Shaping a nanobody against a DUF7674 domain protein

A phenylalanine on a helix offers its aromatic ring to any binder at this site, which also includes polar and hydrophobic helical residues and a C-terminal tail. The target is a DUF7674 domain-containing protein from Bacteroidota, and the binder is a nanobody.

Target sequence: MKNQVTTVYKQAERFAEITKKAIITGNITRAKKCLDLAERLFATGSQETKNAISNVYIFSVSSFMELRHCSISNLFPKLLKAEYIKQINTSGV

Starting nanobody: QVQLQESGGGLVQAGGSLRLSCAVSGITFSNAHLYWYRQAPGKQRELVAIITSDGKPKYADSAKGRFTISRDNTKNTVYLQMDNLKPEDTAVYYCNAHFNSKRYWGQGTQVTVSS

Backbone model:
């Protein structure tokens, strides 16, 4: 469990960096293709893959966009956007 | 029972400094990413700074050079040192923790910067 989660998390980190680079360089077409692939992995992947997309990929890309005041709602596809909204609206109570 | 408790807010004159603290319980703090957000009256909430679980800080442009985020994993506490404060920094500041695919919010602490 722990070793598999670490490996999948490292892959999600690399993928997030590729996505962020596409955003930085203004290549919105490539950024959307990356996000579409991430959405497919989130939708159809194992629980470990879903966790990696949620905890690593969405965290990394959304945090990057928030710091730059870029619109997540305009860029994220439906499932990733829903997961991000769910996460940010979570309360500790 | 996840709890985030901000403190350190208050009234300060422009050019002054404040240090915000947020004590976190109910999660494995060392594995969490920590955020400071702020919301000024009539404005949307905005992200100010992040510190990742491995200790790497990241800042919004409005905070760079004036604010410093840090964490103390032995005290389960994240900090925001705010220097050279300006009236536009007046807002409620919120602590947020990302742990295990969930984001947990504190209640907020008011920072008021007078001219």
């Amino acid at each position: 469990m722990k070793n598999q989660v670490t490996t999948v998390y490292k892959q999600a980190e690399r993928f997030a960096e590729i996505t962020k680079k596409a955003i930085i360089t203004g290549n919105i077409t490539r950024a959307k293709k990356c996000l579409d692939l991430a959405e497919r992995l989130f939708a159809t992947g194992s629980q470990e893959t879903k966790n990696a997309i949620s905890n690593v990929y969405i965290f990394s890309v959304s945090s990057f966009m928030e710091l730059r005041h870029c619109s997540i709602s305009n860029l994220f596809p439906k499932l990733l956007k829903a997961e991000y909204i769910k996460q940010i609206n979570t309360s500790g109570v | 029972q996840v709890q985030l408790q901000e403190s350190g807010g208050g009234l300060v004159q422009a050019g002054g400094s404040l240090r915000l603290s947020c004590a976190v319980s109910g999660i494995t703090f060392s594995n969490a990413h920590l955020y400071w957000y702020r919301q000024a009256p009539g404005k949307q909430r905005e992200l100010v700074a992040i510190i990742t679980s491995d200790g790497k800080p990241k800042y919004a442009d409005s905070a760079k050079g004036r604010f410093t985020i840090s964490r103390d994993n032995t005290k389960n506490t994240v900090y925001l040192q705010m220097d050279n404060l300006k009236p536009e920094d007046t807002a409620v500041y919120y602590c947020n923790a990302h742990f295990n695919s969930k984001r947990y919010w504190g209640q907020g602490t008011q920072v008021t910067v007078s001219s």

All structures here are predicted, and every change in binding is a computational model's judgment of them, not a measurement. Numbering is sequential along each chain and follows no antibody scheme.

At the start, the binder's H33 and Y35 in CDR1 and H98 in CDR3 gather around that phenylalanine, target F59. Framework and CDR2 residues cover target E66 and L67, while CDR3 reaches target S54, N55, Q87, I88 and the tail. Each candidate is made from the template, the best design so far, and its replacements are carried forward only if it does better.

What comes of D54G and K58G, which put two glycines into CDR2? The candidate is expected to be a stronger binder, and it becomes the template. Binder K58 lies against target L67 but also near target K20, another positive charge. Glycine gives up most of the L67 contact and removes the likely repulsion, which may be a worthwhile trade even though binder I50 also loses contact with target S63. Binder position 54 has no steady contact before or after, but may share the credit.

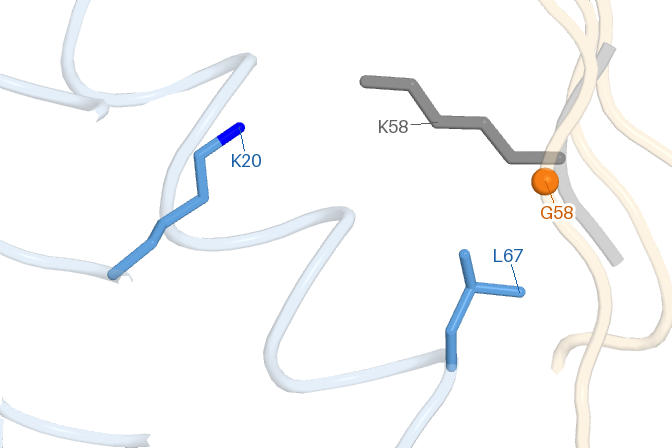
K58G near target K20 and L67, with the old side chain in gray, the new one in orange and target residues in blue. Here and below, any dashes link polar atoms that lie close in one sampled model; the description keeps to bonds found in a majority of the models.

How do aspartates fare, with Y35D in CDR1 and Y59D in CDR2? They are predicted to impair binding severely. In the template, Y35 rests on target F59 and hydrogen bonds to target S63, while binder Y59 only grazes target L67. The candidate cannot be placed reliably, but a short, charged side chain seems a poor substitute for a ring beside phenylalanine.

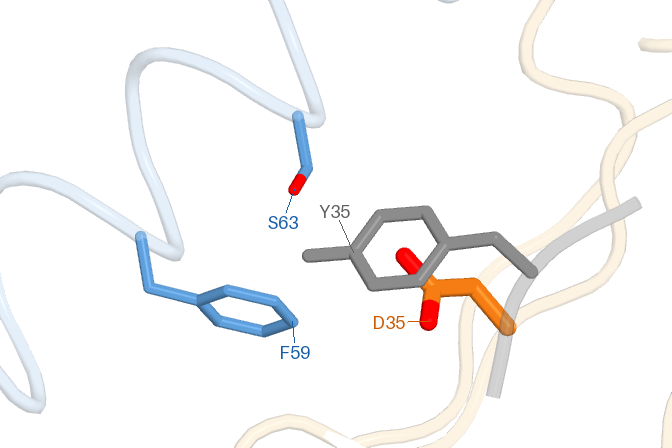
Y35D with target F59 and S63.

What about G58F in CDR2 with S101D in CDR3? This candidate is far inferior by the score. Binder G58 hardly meets target L67, whereas binder S101 hydrogen bonds to target S54 and N55 and touches Q87. Aspartate adds charge and lacks serine's hydroxyl donor, so it may upset those bonds. With no dependable structure, the bulky new phenylalanine remains a suspect too.

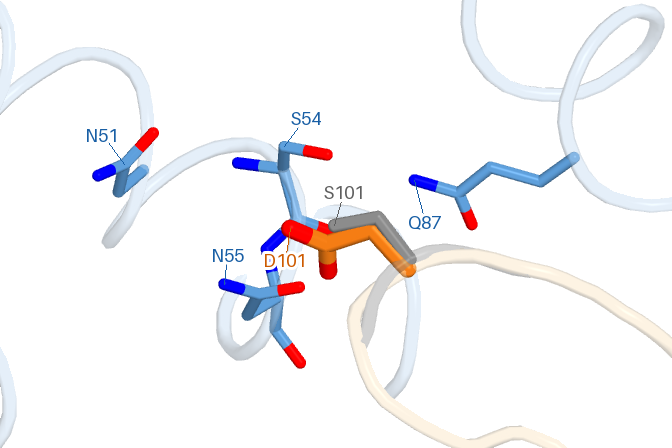
S101D laid onto the template's pose, with target N51, S54, N55 and Q87.

What happens when S101T accompanies H33W in CDR1? A much weaker binder is expected, and its position on the target is uncertain. Threonine keeps a hydroxyl but adds a methyl group near target S54 and N55. Tryptophan enlarges the ring that meets target F59. Either replacement could crowd the interface.

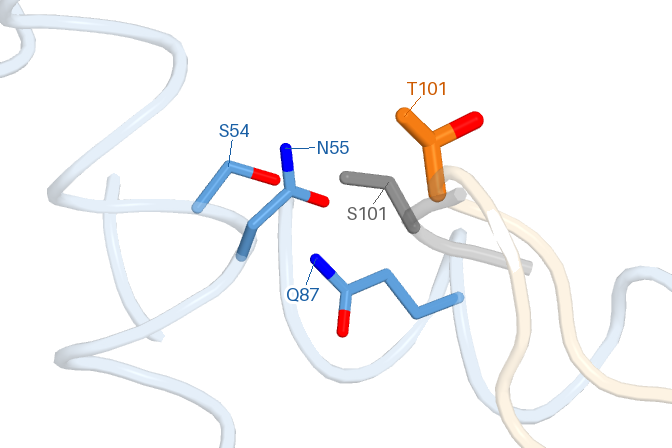
S101T superimposed on the template's pose, beside target S54, N55 and Q87.

How does CDR3 respond to N100T and Y104N? The pair is predicted to impair binding greatly, and no convincing complex emerges. Binder N100 only brushes target N55, while binder Y104 lies on T90 in the target's tail. Losing that broad aromatic surface is a plausible cause, although a change in loop shape could also contribute.

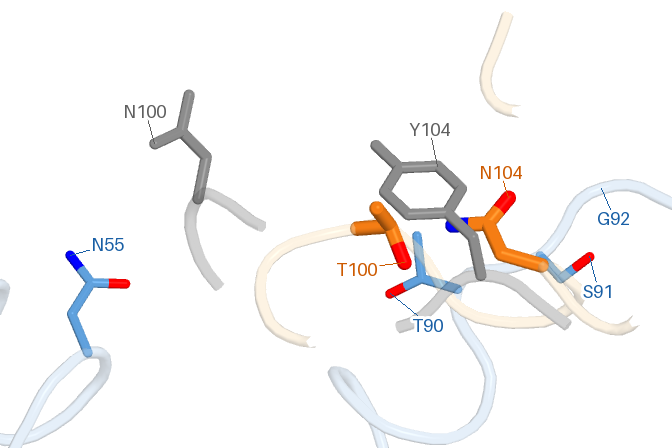
Y104N and N100T laid onto the template's pose, with target N55, T90, S91 and G92.

What if S101D is paired with its neighbor, K102N? By the score, the result is far inferior. The model finds no trustworthy arrangement for this candidate, which alters both the serine that bonds to target S54 and N55 and the lysine resting on target T90. Aspartate at binder position 101 has now fared badly with different partners, which adds to the suspicion without isolating it.

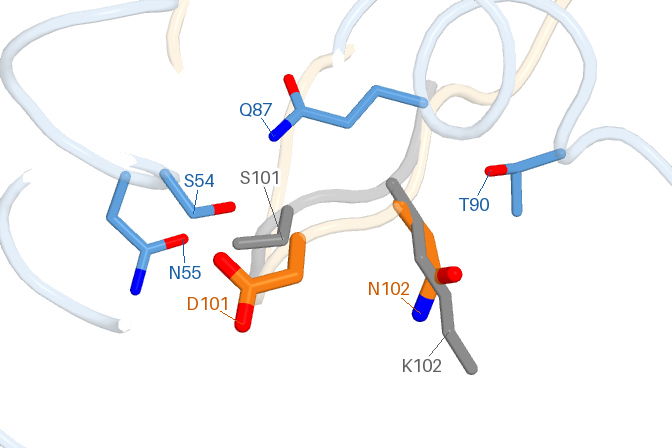
S101D and K102N in the template's pose, with target S54, N55, Q87 and T90.

Where do H98F and K102R, both in CDR3, lead? They are predicted to improve binding, and both enter the template. Binder H98 contacts only target F59, but F98 also lies against target N55 and Q87. Meanwhile, binder position 102 exchanges its contact with target T90 for a glancing one with Q87. A more hydrophobic ring filling the space beside target F59 is the likelier explanation, though the replacements are not tested apart.

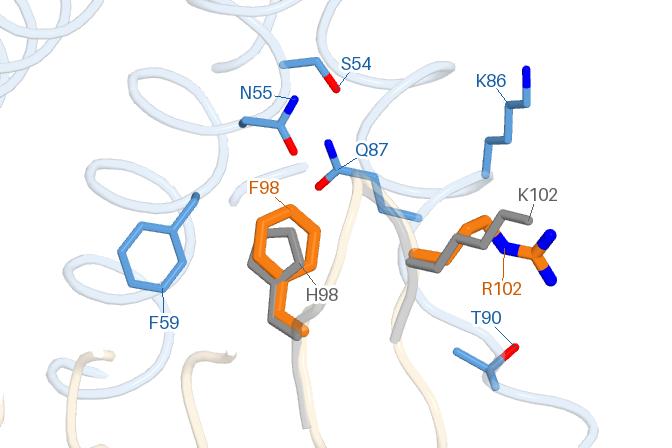
H98F and K102R among target N55, F59, Q87 and T90.

What is the effect of Y35W in CDR1 with Y59I in CDR2? The candidate is expected to be a far weaker binder. Tryptophan is aromatic, but it is larger than tyrosine and lacks the hydroxyl suited to target S63, so it may fit poorly beside target F59. No reliable structure is available to check this, and the loss of binder Y59, at the fringe of target L67, could also matter.

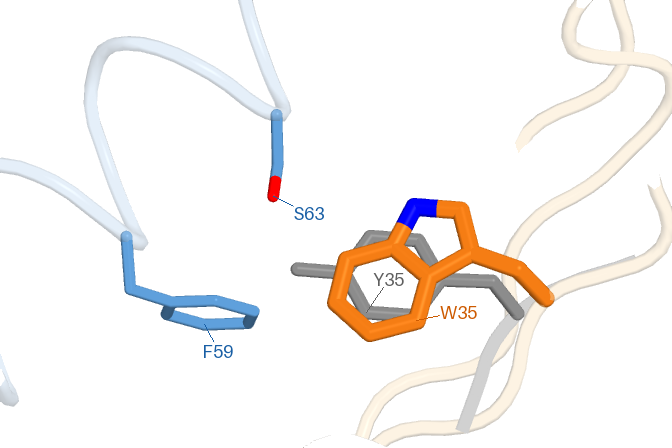
Y35W beside target F59 and S63.

How do N31S and L34M in CDR1 compare with the template? Predicted binding is about the same, so neither is kept. Neither position makes steady contact with the target before or after, which is consistent with these mild replacements being tolerated.

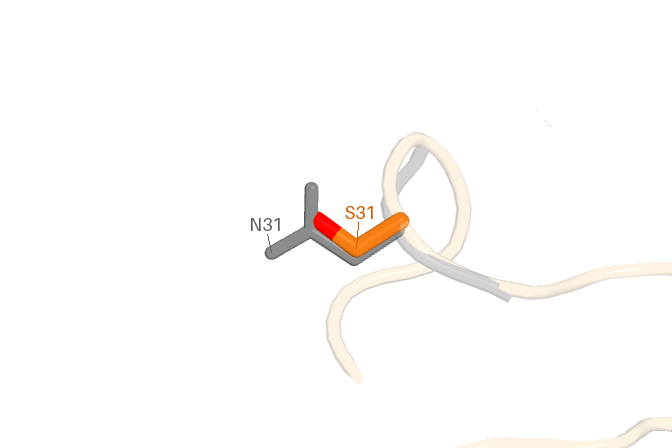
N31S, with no target residue close enough to be drawn.

What follows from restoring two starting residues through G54D and F98H? Binding is predicted to be sharply impaired. Histidine still meets target F59 but loses the phenylalanine's contacts with target N55 and Q87, while binder position 54 has no steady partner either way. This supports the value of binder F98, although the returning aspartate may carry a cost of its own.

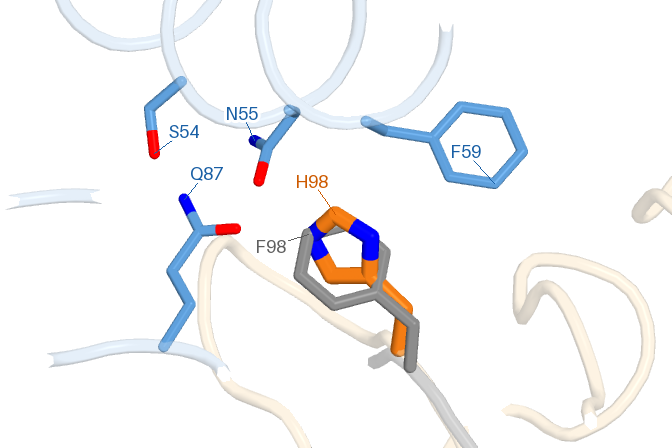
F98H with target S54, N55, F59 and Q87.

And Y35R in CDR1 together with F98W in CDR3? This candidate is far inferior by the score. Arginine preserves both the packing against target F59 and a hydrogen bond to target S63. Tryptophan retains target N55 and F59 but loses Q87, and the binder's framework W105 no longer rests on target I88. The larger ring may shift the interface, and a charge beside target F59 may be costly even when the contacts look similar.

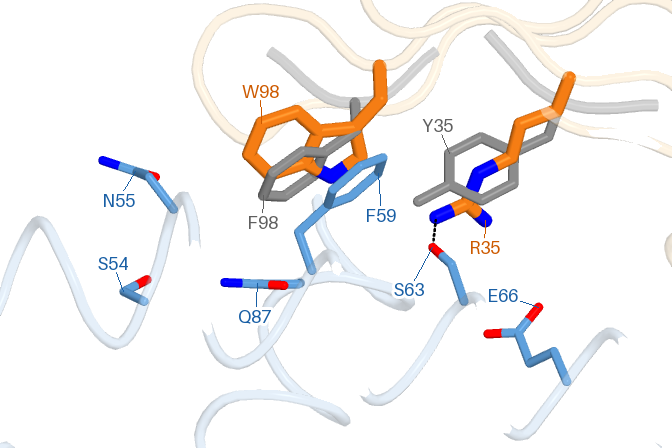
F98W and Y35R with target N55, F59, S63, E66 and Q87.

What do Y59N in CDR2 and S101L in CDR3 produce? The expected result is a much weaker binder with no well-defined placement. Leucine's side chain cannot reproduce serine's hydrogen bonds to target S54 and N55, and it needs more room. Binder Y59 has only marginal contact with target L67, so the serine looks the greater loss.

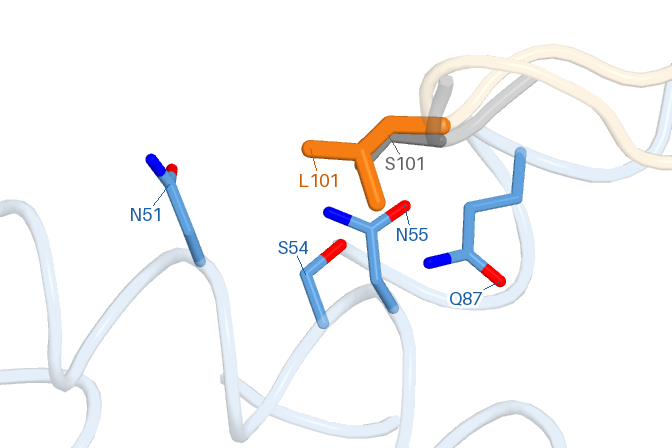
S101L laid onto the template's pose, near target N51, S54, N55 and Q87.

How does Y35Q in CDR1 combine with R102Y in CDR3? Together they are predicted to impair binding heavily. Glutamine still touches target F59 but makes no hydrogen bond to target S63, and binder Y102 finds no steady partner. Binder R103 loses its salt bridge with target E66 and its backbone hydrogen bond with target Q87, and now leans on target F59. That contact, and a new one between binder L47 and target S63, apparently cannot repay the lost polar bonds.

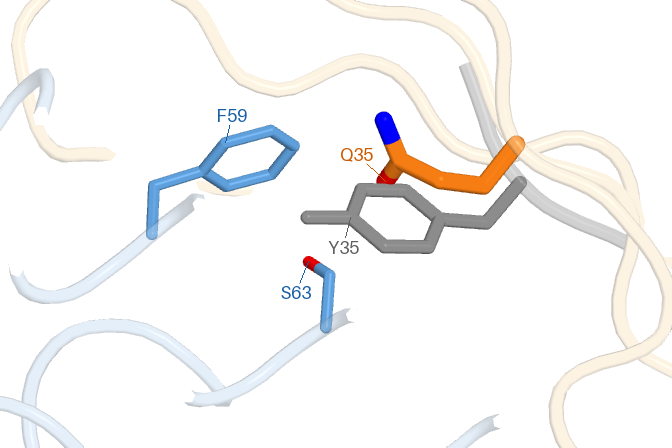
Y35Q next to target F59 and S63.

What becomes of a candidate carrying Y35T in CDR1 and R103I in CDR3? It is far inferior by the score, and its binding geometry is unresolved. In the template, R103 pairs with the charge of target E66, lies along target Q87 and I88, and bonds backbone to backbone with Q87. Isoleucine cannot form the salt bridge, and threonine probably lacks the reach to span target F59 and S63 as tyrosine does.

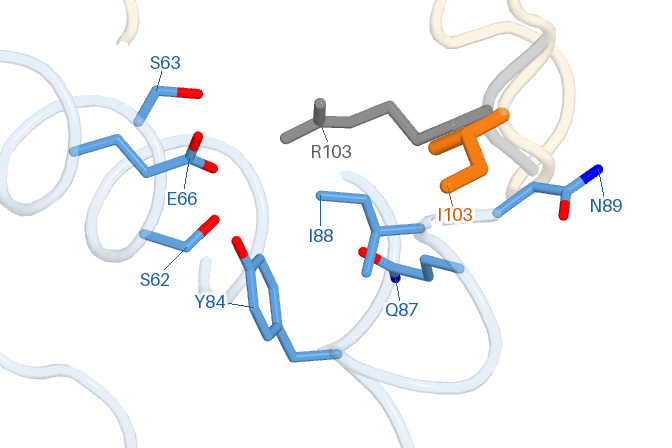
R103I placed in the template's pose, with target E66, Y84, Q87 and I88.

What results from H33I in CDR1 with R102S in CDR3? A far weaker binder is expected, one the model cannot position with confidence. Binder H33 sits against target F59, where a branched side chain may fit less well than a flat ring. Binder R102 only skims target Q87, so its contacts say little about its part in the outcome.

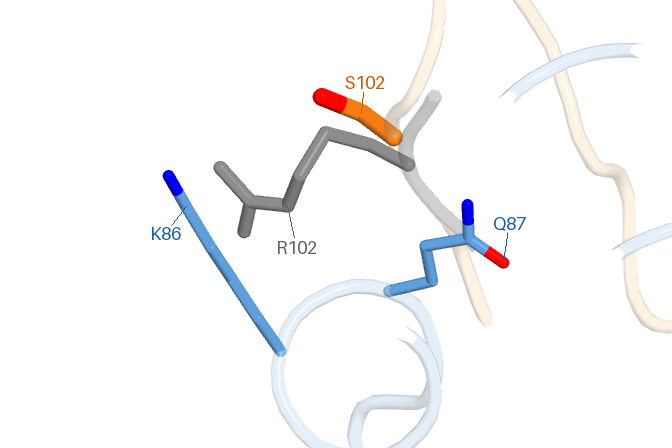
R102S overlaid on the template's pose, with target K86 and Q87.

How do S53K in CDR2 and F99L in CDR3 fare? The candidate is superior by the score and becomes the template. Neither position has steady contact with the target before or after, so the contacts do not explain the gain. An indirect effect on loop shape or overall charge is possible.

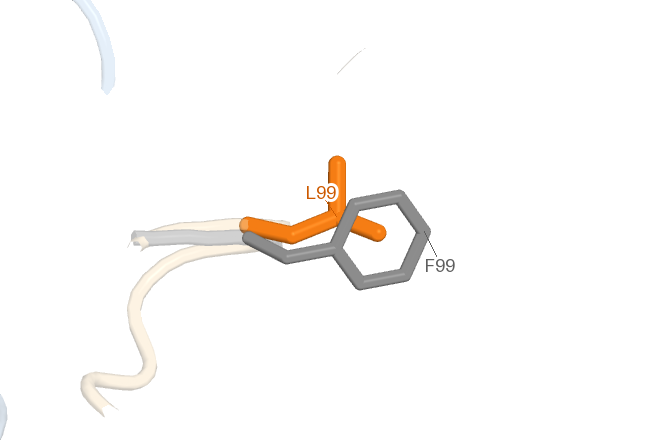
F99L, with no target residue near enough to appear.

What happens with G58N in CDR2 and Y104G in CDR3? The pair is predicted to impair binding, and the template stands. Asparagine, like glycine, makes only faint contact with target L67. Binder Y104 lies against target T90 and G92, whereas G104 merely brushes the tail. Binder V2 gains contact with target G92, but this seems not to make up for the missing ring.

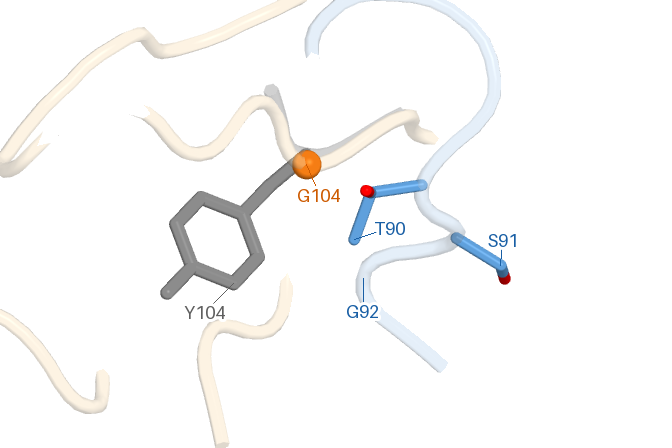
Y104G with target T90, S91 and G92.

The best design overall carries S53K, D54G, K58G, H98F, F99L and K102R. It is expected to be a much stronger binder than the starting nanobody, and its interface is predicted with confidence.

Final nanobody: QVQLQESGGGLVQAGGSLRLSCAVSGITFSNAHLYWYRQAPGKQRELVAIITKGGKPGYADSAKGRFTISRDNTKNTVYLQMDNLKPEDTAVYYCNAFLNSRRYWGQGTQVTVSS

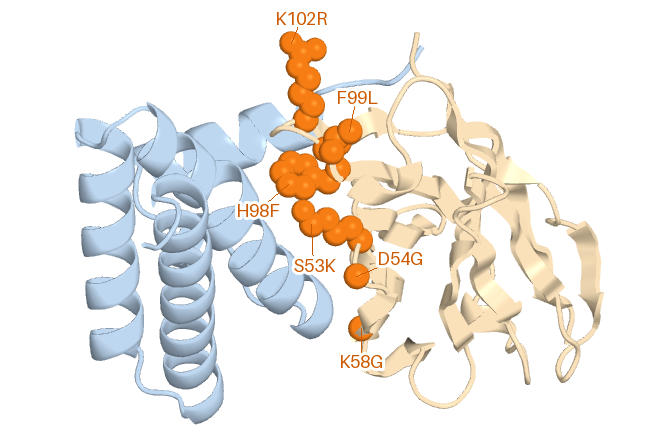
The whole final complex, with the target in pale blue, the binder in pale orange and side chains that differ from the start as orange spheres.

What does this target want from a binder? Because the replacements come in pairs, preferences at single positions are inferences. The predictions favor a cluster of rings around target F59: histidine at binder position 33, tyrosine at 35, which also bonds to target S63, and phenylalanine at 98, which also reaches target N55 and Q87. In CDR3 they favor a small serine at 101 for target S54 and N55, arginine at 103 for target E66, Q87 and I88, and tyrosine at 104 against the tail. Binder Y37, E46, L47, I50 and W105 complete the modelled interface, though alternatives there are untested.

The predictions also lean toward glycine at binder positions 54 and 58, and away from a positive charge near target K20. They argue against tryptophan in the ring cluster, added bulk or charge at binder position 101, and giving up binder Y35, R103 or Y104.